Researcher: Which surface of the target does this binder cover?

Modeller: It lies across the helices and loops of fungal non-histone chromosomal protein 6, covering an aromatic patch and a neighbouring basic one. Every structure and binding outcome discussed here is computed, not measured.

Researcher: The target sequence is: MPKVAAKKGAKTEKRRGKKDPLAPKRGLSAYMFFANEQRENVREENPGVSFGQVGKILGERWKALSDKQRAPYDAKAAADKKRYEDEKAAYNAGGDEDESS

The starting 82-residue minibinder is: SRRERERRLLRRFRRAARRLIRRLRREGPEAADDIEAELFQLYYQFAEALSPRARRRLERMYEEAKDELDDVLDELEEAAAQ

Modelled complex:
């Protein structure tokens, strides 16, 4: 793996680095769970579709879902948020990380 | 010309993404799901009108906006928990 830009944080843009590799990662939204699951299906069902069409189709399908059809994605997002909140609470309450200098 | 239009589209994407991030700050973390969805759809909508070369630029701009959105969301969630 060619060291990313060797010299300076490379093109990682901004300094959006993470403060602590053990800090919990934020969970995905319900729409993101849906989009990630359906993105490849949309491409396969629509060979040659442009980038904008993939996004448009995903958005239209999401809006067309009934509340019942949306519920599994809502549940995944809620579970991921719960996971994040639990990990964050443990991290703040005395997880293994120290803020050493 | 097409190149002029592509530059205008990239600038419009950047402005729209910034407006979404400001909206997240204003409305709070409960708006995050909608705003993430809008940013994702915005990326695909703008990509449709761009050449493949300009799409690479757009993709980087989207990744930057996504990182910023996540940082702001973290900030807001911590403030709300206080």
């Amino acid at each position: 793996m060619p060291k990313v830009a060797a010299k300076k944080g490379a093109k990682t843009e901004k300094r959006r680095g993470k403060k602590d590799p053990l800090a919990p990662k934020r969970g995905l939204s319900a729409y993101m769970f849906f989009a990630n699951e359906q993105r490849e299906n949309v491409r396969e069902e629509n060979p040659g579709v442009s980038f904008g069409q993939v996004g448009k189709i995903l958005g239209e399908r999401w809006k067309a879902l009934s509340d019942k059809q949306r519920a599994p994605y809502d549940a995944k997002a809620a579970a991921d948020k719960k996971r994040y909140e639990d990990e964050k609470a443990a991290y703040n309450a005395g997880g293994d990380e120290d803020e050493s200098s | 010309s097409r190149r002029e239009r592509e530059r205008r589209l990239l600038r419009r994407f950047r402005r729209a993404a910034r407006r979404l991030i400001r909206r997240l700050r204003r409305e709070g973390p409960e708006a995050a799901d909608d705003i993430e969805a809008e940013l994702f759809q915005l990326y695909y909508q703008f990509a449709e009108a761009l050449s493949p070369r300009a799409r690479r630029r757009l993709e980087r701009m989207y990744e930057e906006a996504k990182d910023e959105l996540d940082d702001v969301l973290d900030e807001l969630e911590e403030a709300a928990a206080q």

How do they meet?

Modeller: On the binder's second helix, Ala37 and Phe40 rest against target Tyr31, and Tyr44 against target Phe51. On its third helix, Asp74 and Glu77 form salt bridges with target Arg26.

Researcher: What does Gln41→Ser + Tyr43→Met + Glu48→Lys + Asp74→Trp do to the binder?

Modeller: Predicted binding is reduced. The mutant has no reliable pose, so its contacts are unknown. Removing the acid paired with target Arg26 and reversing the charge beside target Gly52 may both contribute.

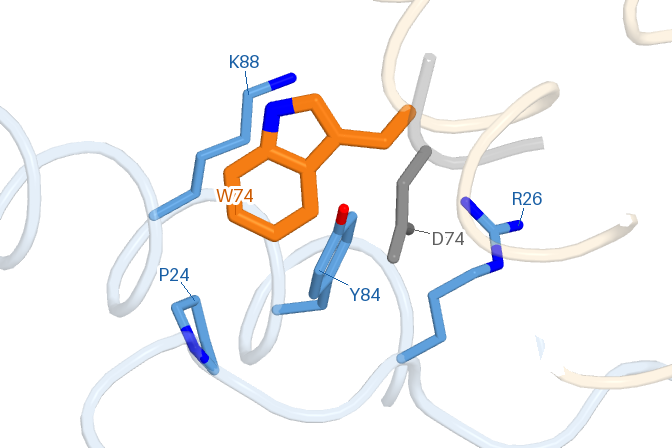
Asp74→Trp near target Arg26 and Tyr84, with the old side chain gray, the new one orange and target residues blue. Each close-up shows one of several predicted models, with close polar atoms joined by dashes; the description keeps to bonds found in a majority of the models.

Researcher: And Arg55→Lys + Asp74→Thr?

Modeller: Predicted binding is essentially unchanged, so the start remains the incumbent. The binder shifts, losing salt bridges to target Arg26 and Lys81, while its Gln41 gains a possibly compensating hydrogen bond to target Tyr31.

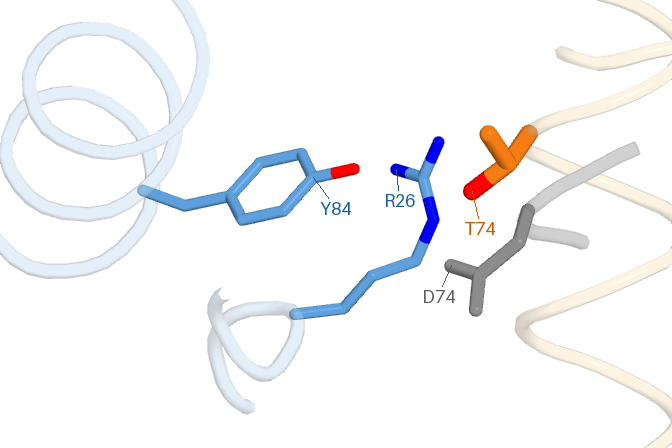
Asp74→Thr beside target Arg26 and Tyr84.

Researcher: What about Glu36→Arg + Glu64→Gln + Asp67→Ala + Asp71→Gly?

Modeller: This mutant underperforms in silico and cannot be placed with confidence. Only Glu36 had a steady contact, a hydrogen bond to target Ser29. Stripping away acids may suit this basic target poorly.

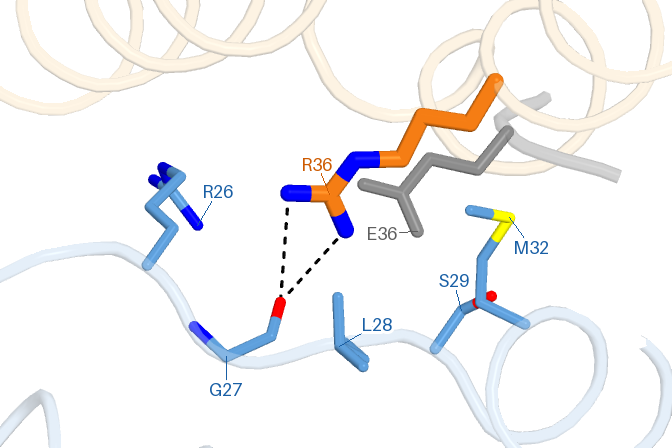
Glu36→Arg near target Arg26, Ser29 and Met32.

Researcher: How does Asp33→Leu + Ala37→Trp + Tyr43→Val + Tyr44→Asp fare?

Modeller: It is a poorer predicted binder, with no dependable pose. Tyr44 lay against target Phe51 and Val54, a nonpolar patch that probably disfavors aspartate, though the other replacements may share the blame.

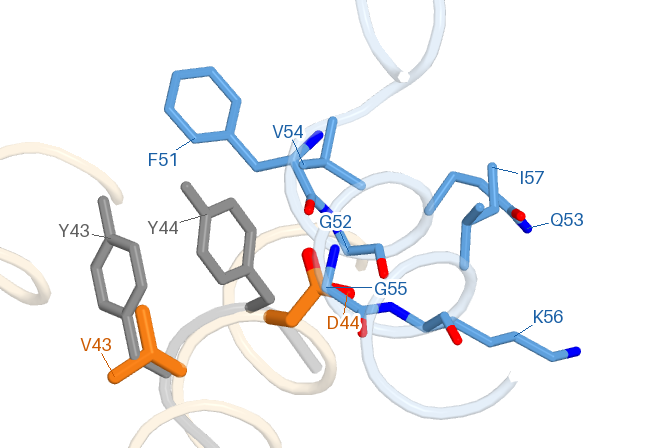
Tyr44→Asp + Tyr43→Val, overlaid on the earlier pose, near target Phe51 and Val54.

Researcher: And Ala37→Thr + Phe40→Gln + Glu48→Asp + Arg57→Lys?

Modeller: The modelled interaction stays about level. In a shifted pose, Gln40 keeps only target Met32 from phenylalanine's broad contact, while Asp48 hydrogen-bonds to target Ser50 and the Phe51 backbone, perhaps offsetting that loss.

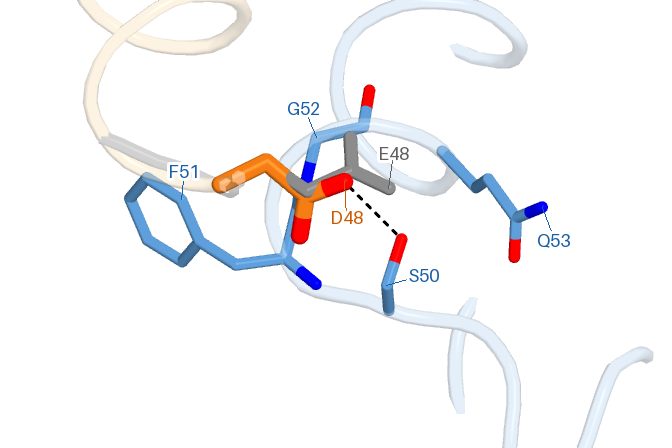
Glu48→Asp near target Ser50 and Phe51, with the old binder overlaid on the new pose.

Researcher: What comes of Ala32→Glu + Ala37→Met?

Modeller: The modelled interaction gets much stronger, and this mutant becomes the incumbent. Where alanine had no steady partner, Glu32 forms a salt bridge with target Arg26 and touches Ser29. Met37 keeps target Tyr31 and reaches Gly59 and Lys63. Binder Asp33 also gains hydrogen bonds to the target backbone at Ala30 and Tyr31. Charge pairing and longer nonpolar reach could both help.

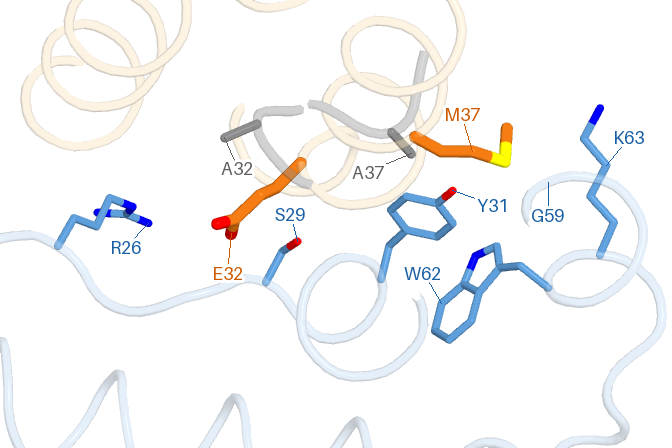
Ala37→Met + Ala32→Glu among target Arg26, Ser29, Tyr31, Gly59 and Lys63.

Researcher: On that background, Gln41→Met + Lys66→Tyr?

Modeller: It is predicted to bind more weakly. Met41 stays as peripheral as glutamine, and Tyr66 settles against target Met32, but binder Asp74 loses its packing against target Tyr84. These contacts give no clear explanation.

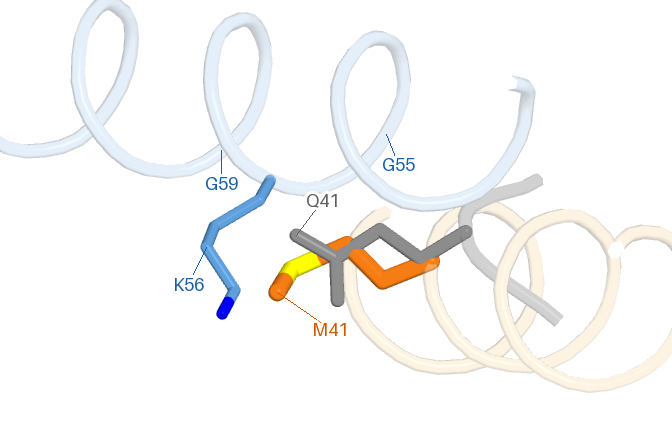
Gln41→Met near target Gly55, Lys56 and Gly59.

Researcher: And Tyr43→Phe + Asp67→Glu?

Modeller: Predicted binding is about the same, and the incumbent stays. Neither ring at position 43 steadily engages the target, and Glu67 reaches target Lys19 without evident benefit.

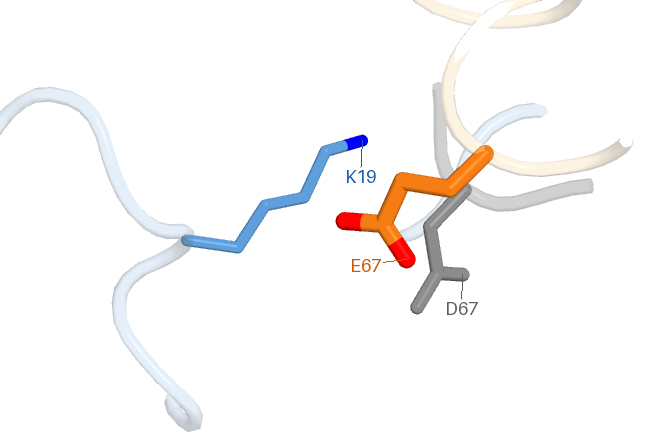
Asp67→Glu beside target Lys19.

Researcher: What about Glu36→His + Ala47→Gly + Lys66→Tyr + Asp70→Asn?

Modeller: This mutant outperforms the incumbent in silico and replaces it. His36 keeps target Met32 and adds a hydrogen bond to Ser29, while Tyr66 also meets Met32. Gly47 largely releases target Phe51, which binder Tyr43 now contacts, and Asn70 stays against target Arg26. Tyr66 also appeared in a losing mutant, so it cannot simply take the credit.

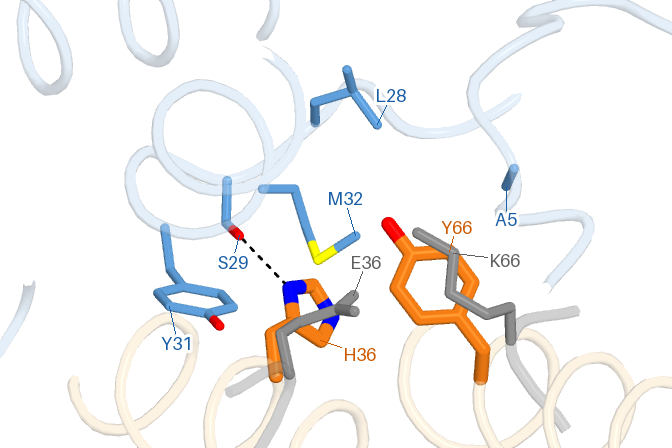
Glu36→His + Lys66→Tyr around target Ser29 and Met32.

Researcher: How does Glu48→Lys + Glu59→Met compare?

Modeller: The modelled interaction gets weaker. Glu48 hydrogen-bonded to target Ser50 and the backbone of Phe51 and Gly52, whereas lysine merely rests against Gly52. Binder position 59 has no steady contact either way, so the lost hydrogen-bond acceptor is the likelier cause.

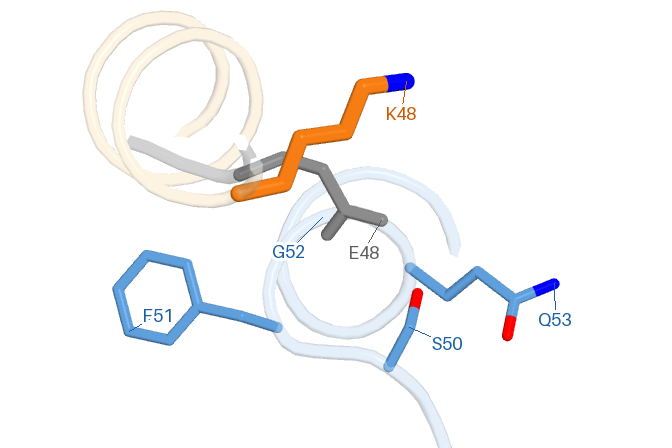
Glu48→Lys beside target Ser50, Phe51 and Gly52.

Researcher: And Met37→Tyr + Tyr44→Met?

Modeller: Predicted binding is sharply reduced. Met44 keeps tyrosine's partners, and Tyr37 trades target Lys63 for Gly59. Binder Asp33 loses its hydrogen bonds to the target backbone, suggesting that the new shapes disturb the neighbouring fit.

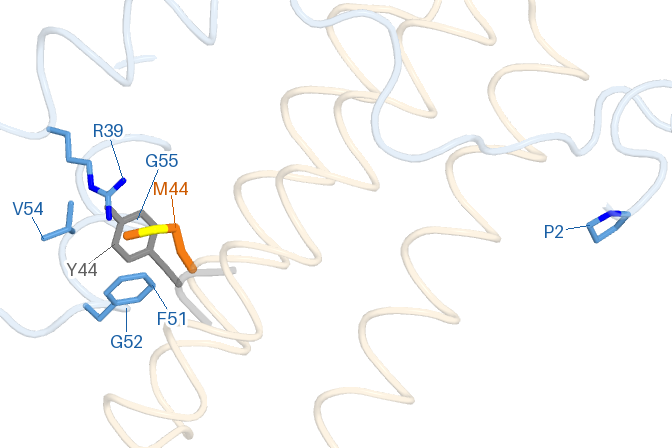
Tyr44→Met near target Phe51, Val54 and Gly55.

Researcher: What does Met37→Arg + Tyr44→Phe + Asp71→Met + Asp74→Glu give?

Modeller: A far poorer predicted binder. Phe44, Met71 and Glu74 add contacts with target Leu58, Lys18 and Lys88 respectively. However, Arg37 loses target Lys63, perhaps through charge repulsion, and binder Asp33 no longer nestles against target Tyr31 and Trp62.

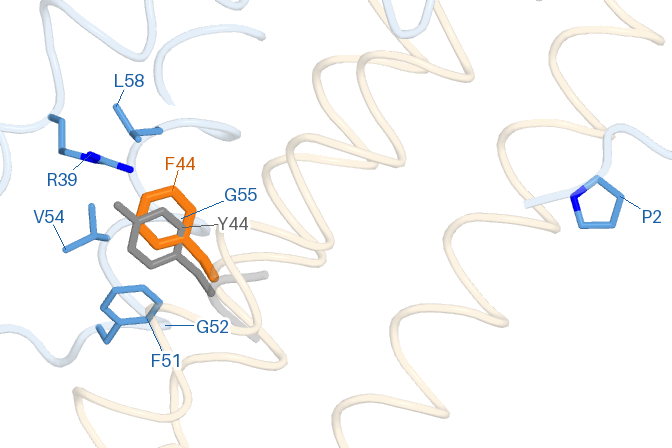
Tyr44→Phe near target Phe51, Val54 and Leu58.

Researcher: And Tyr43→Met + Tyr62→Leu + Glu63→Tyr + Asp71→Glu?

Modeller: It underperforms badly in silico. Tyr63 gains target Met32, but Met43 only grazes target Phe51, where the ring had packed. Binder Asp33 again loses its backbone hydrogen bonds, so some of the damage may be indirect.

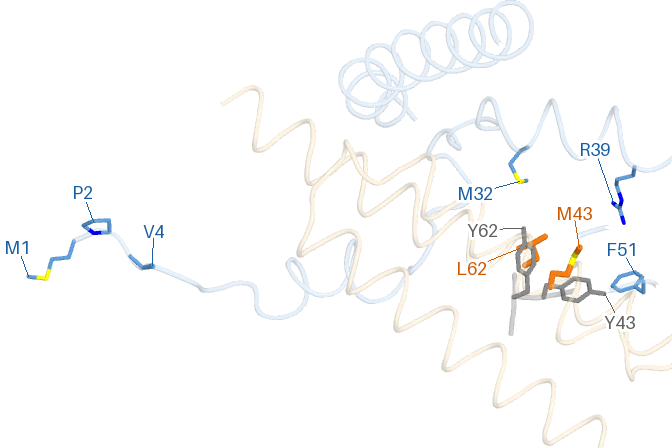
Tyr43→Met + Tyr62→Leu near target Met32, Arg39 and Phe51.

Researcher: What about Glu63→His + Asn70→Leu + Asp74→Leu + Glu77→Gln?

Modeller: This mutant is predicted to bind much more weakly. The salt bridges from positions 74 and 77 to target Arg26 and Lys81 vanish, as does that of binder Glu32, and neither leucine finds a steady partner. The basic patch appears to need acidic partners.

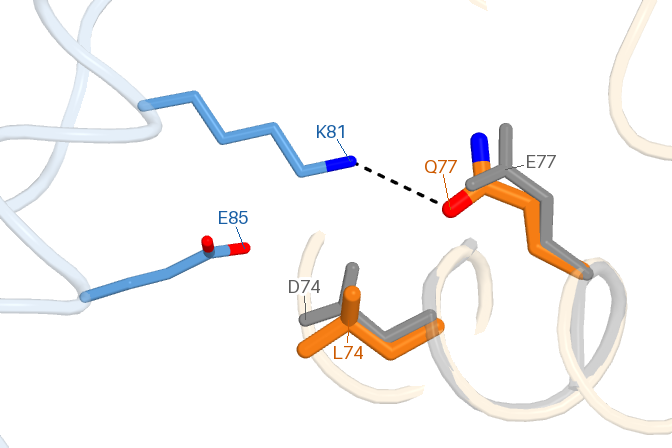
Asp74→Leu + Glu77→Gln near target Lys81 and Glu85, with the old binder overlaid on the new pose.

Researcher: And Met37→Asn + Leu73→Tyr?

Modeller: The modelled interaction gets far weaker. The binder shifts, Asn37 and Tyr73 only brush target Tyr31 and Arg26 respectively, and binder Asp33 loses its backbone bonds. Short, polar asparagine probably cannot reproduce methionine's packing.

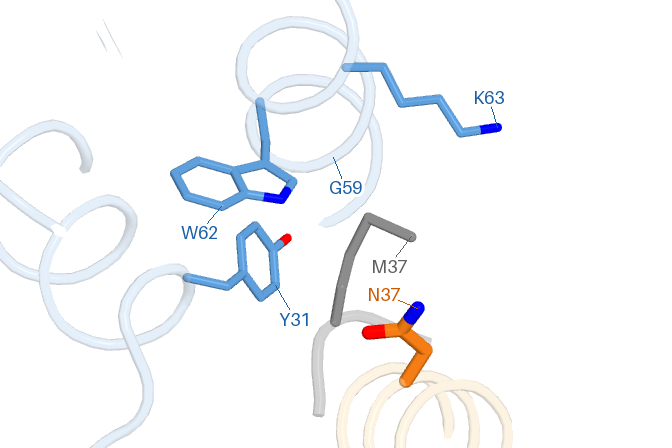
Met37→Asn near target Tyr31, Trp62 and Lys63.

Researcher: How does Met37→Ala + Gly47→Ala + Asn70→Asp + Glu77→Asp fare?

Modeller: Predicted binding is greatly reduced. Ala37 keeps target Tyr31 but loses Trp62 and Lys63, and Asp77 keeps target Arg26 but loses Lys81. Ala47 regains target Phe51 as binder Tyr43 lets go. Shorter reach at positions 37 and 77 is a plausible cause.

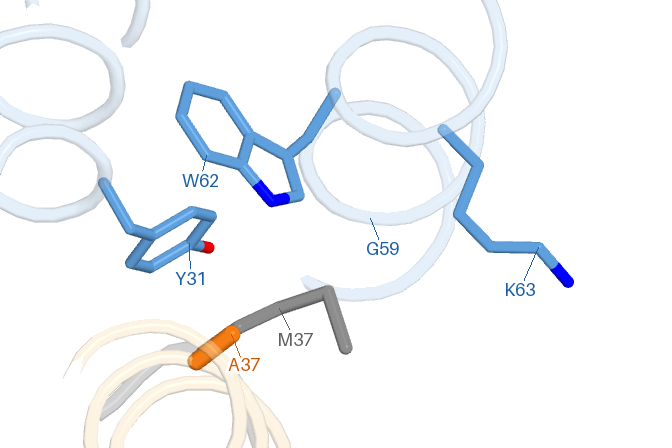
Met37→Ala near target Tyr31, Trp62 and Lys63.

Researcher: And Tyr44→Leu + Arg55→Phe + Asn70→Gln + Leu73→Glu?

Modeller: It is a much poorer predicted binder. Gln70 and Glu73 add polar bonds to target Arg26, and Leu44 retains tyrosine's partners. Yet Phe55 leaves target Phe51 and binder Asp33 loses its backbone bonds, which seems to outweigh the gains.

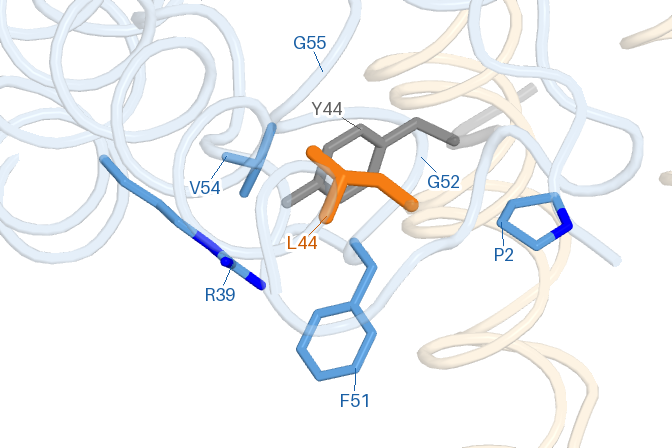
Tyr44→Leu near target Phe51, Val54 and Gly55.

Researcher: What about Asp33→Asn + Phe40→Leu + Glu64→Arg + Asp67→Glu?

Modeller: This mutant is predicted to bind more tightly and becomes the incumbent. Asn33 keeps the hydrogen bonds to the target's Ala30 and Tyr31 backbone while removing a negative charge close to the target's own Asp74, which may relieve repulsion. Leu40 retains only target Tyr31, and Arg64 and Glu67 make no steady contact. No replacement is tested alone.

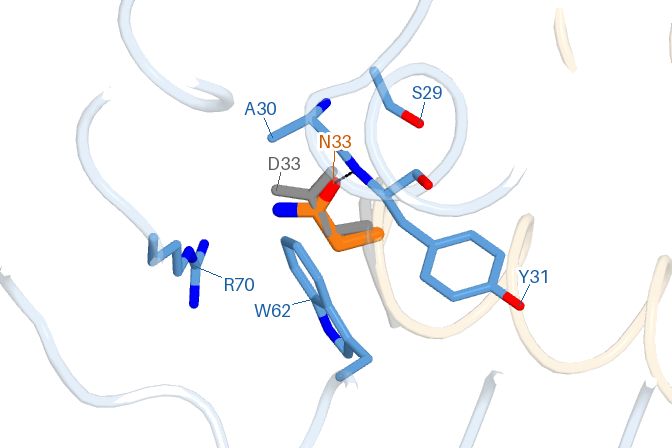
Asp33→Asn near target Ala30, Tyr31 and Trp62.

Researcher: Which design is best overall?

Modeller: That one, a far better predicted binder than the start. It carries Ala32→Glu + Asp33→Asn + Glu36→His + Ala37→Met + Phe40→Leu + Ala47→Gly + Glu64→Arg + Lys66→Tyr + Asp67→Glu + Asp70→Asn.

Its sequence is: SRRERERRLLRRFRRAARRLIRRLRREGPEAENDIHMELLQLYYQFGEALSPRARRRLERMYERAYEELNDVLDELEEAAAQ

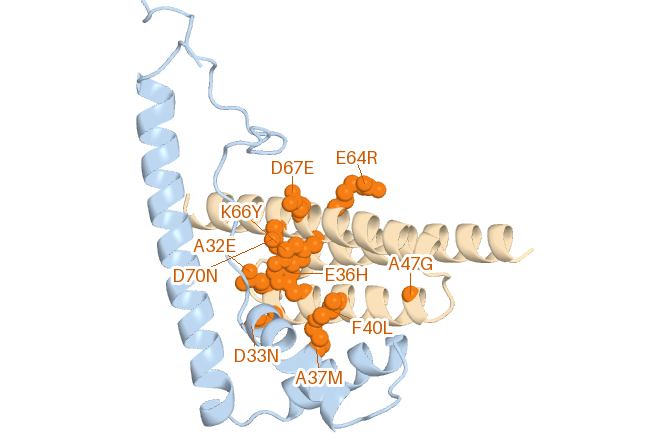
The final complex, with the target pale blue, the binder pale orange and side chains that differ from the start as orange spheres.

Researcher: What does this target want from a binder?

Modeller: On the binder's second helix, the predictions favor a long, flexible, nonpolar Met37 against target Tyr31, and tyrosines at 43 and 44 around target Phe51. They also favor hydrogen bonding from Asn33 to the target's Ala30 and Tyr31 backbone, from His36 to target Ser29, and from Glu48 around target Ser50. Binder position 40 need not be aromatic. Acids at binder positions 32, 74 and 77 suit target Arg26, with Glu77 also reaching target Lys81.

Because replacements came in groups, these preferences are inferences. The predictions argue against neutralizing those acids together, placing lysine at 48, or exchanging Met37 or Tyr44, and against adding contacts elsewhere at the cost of position 33's hold on the target backbone.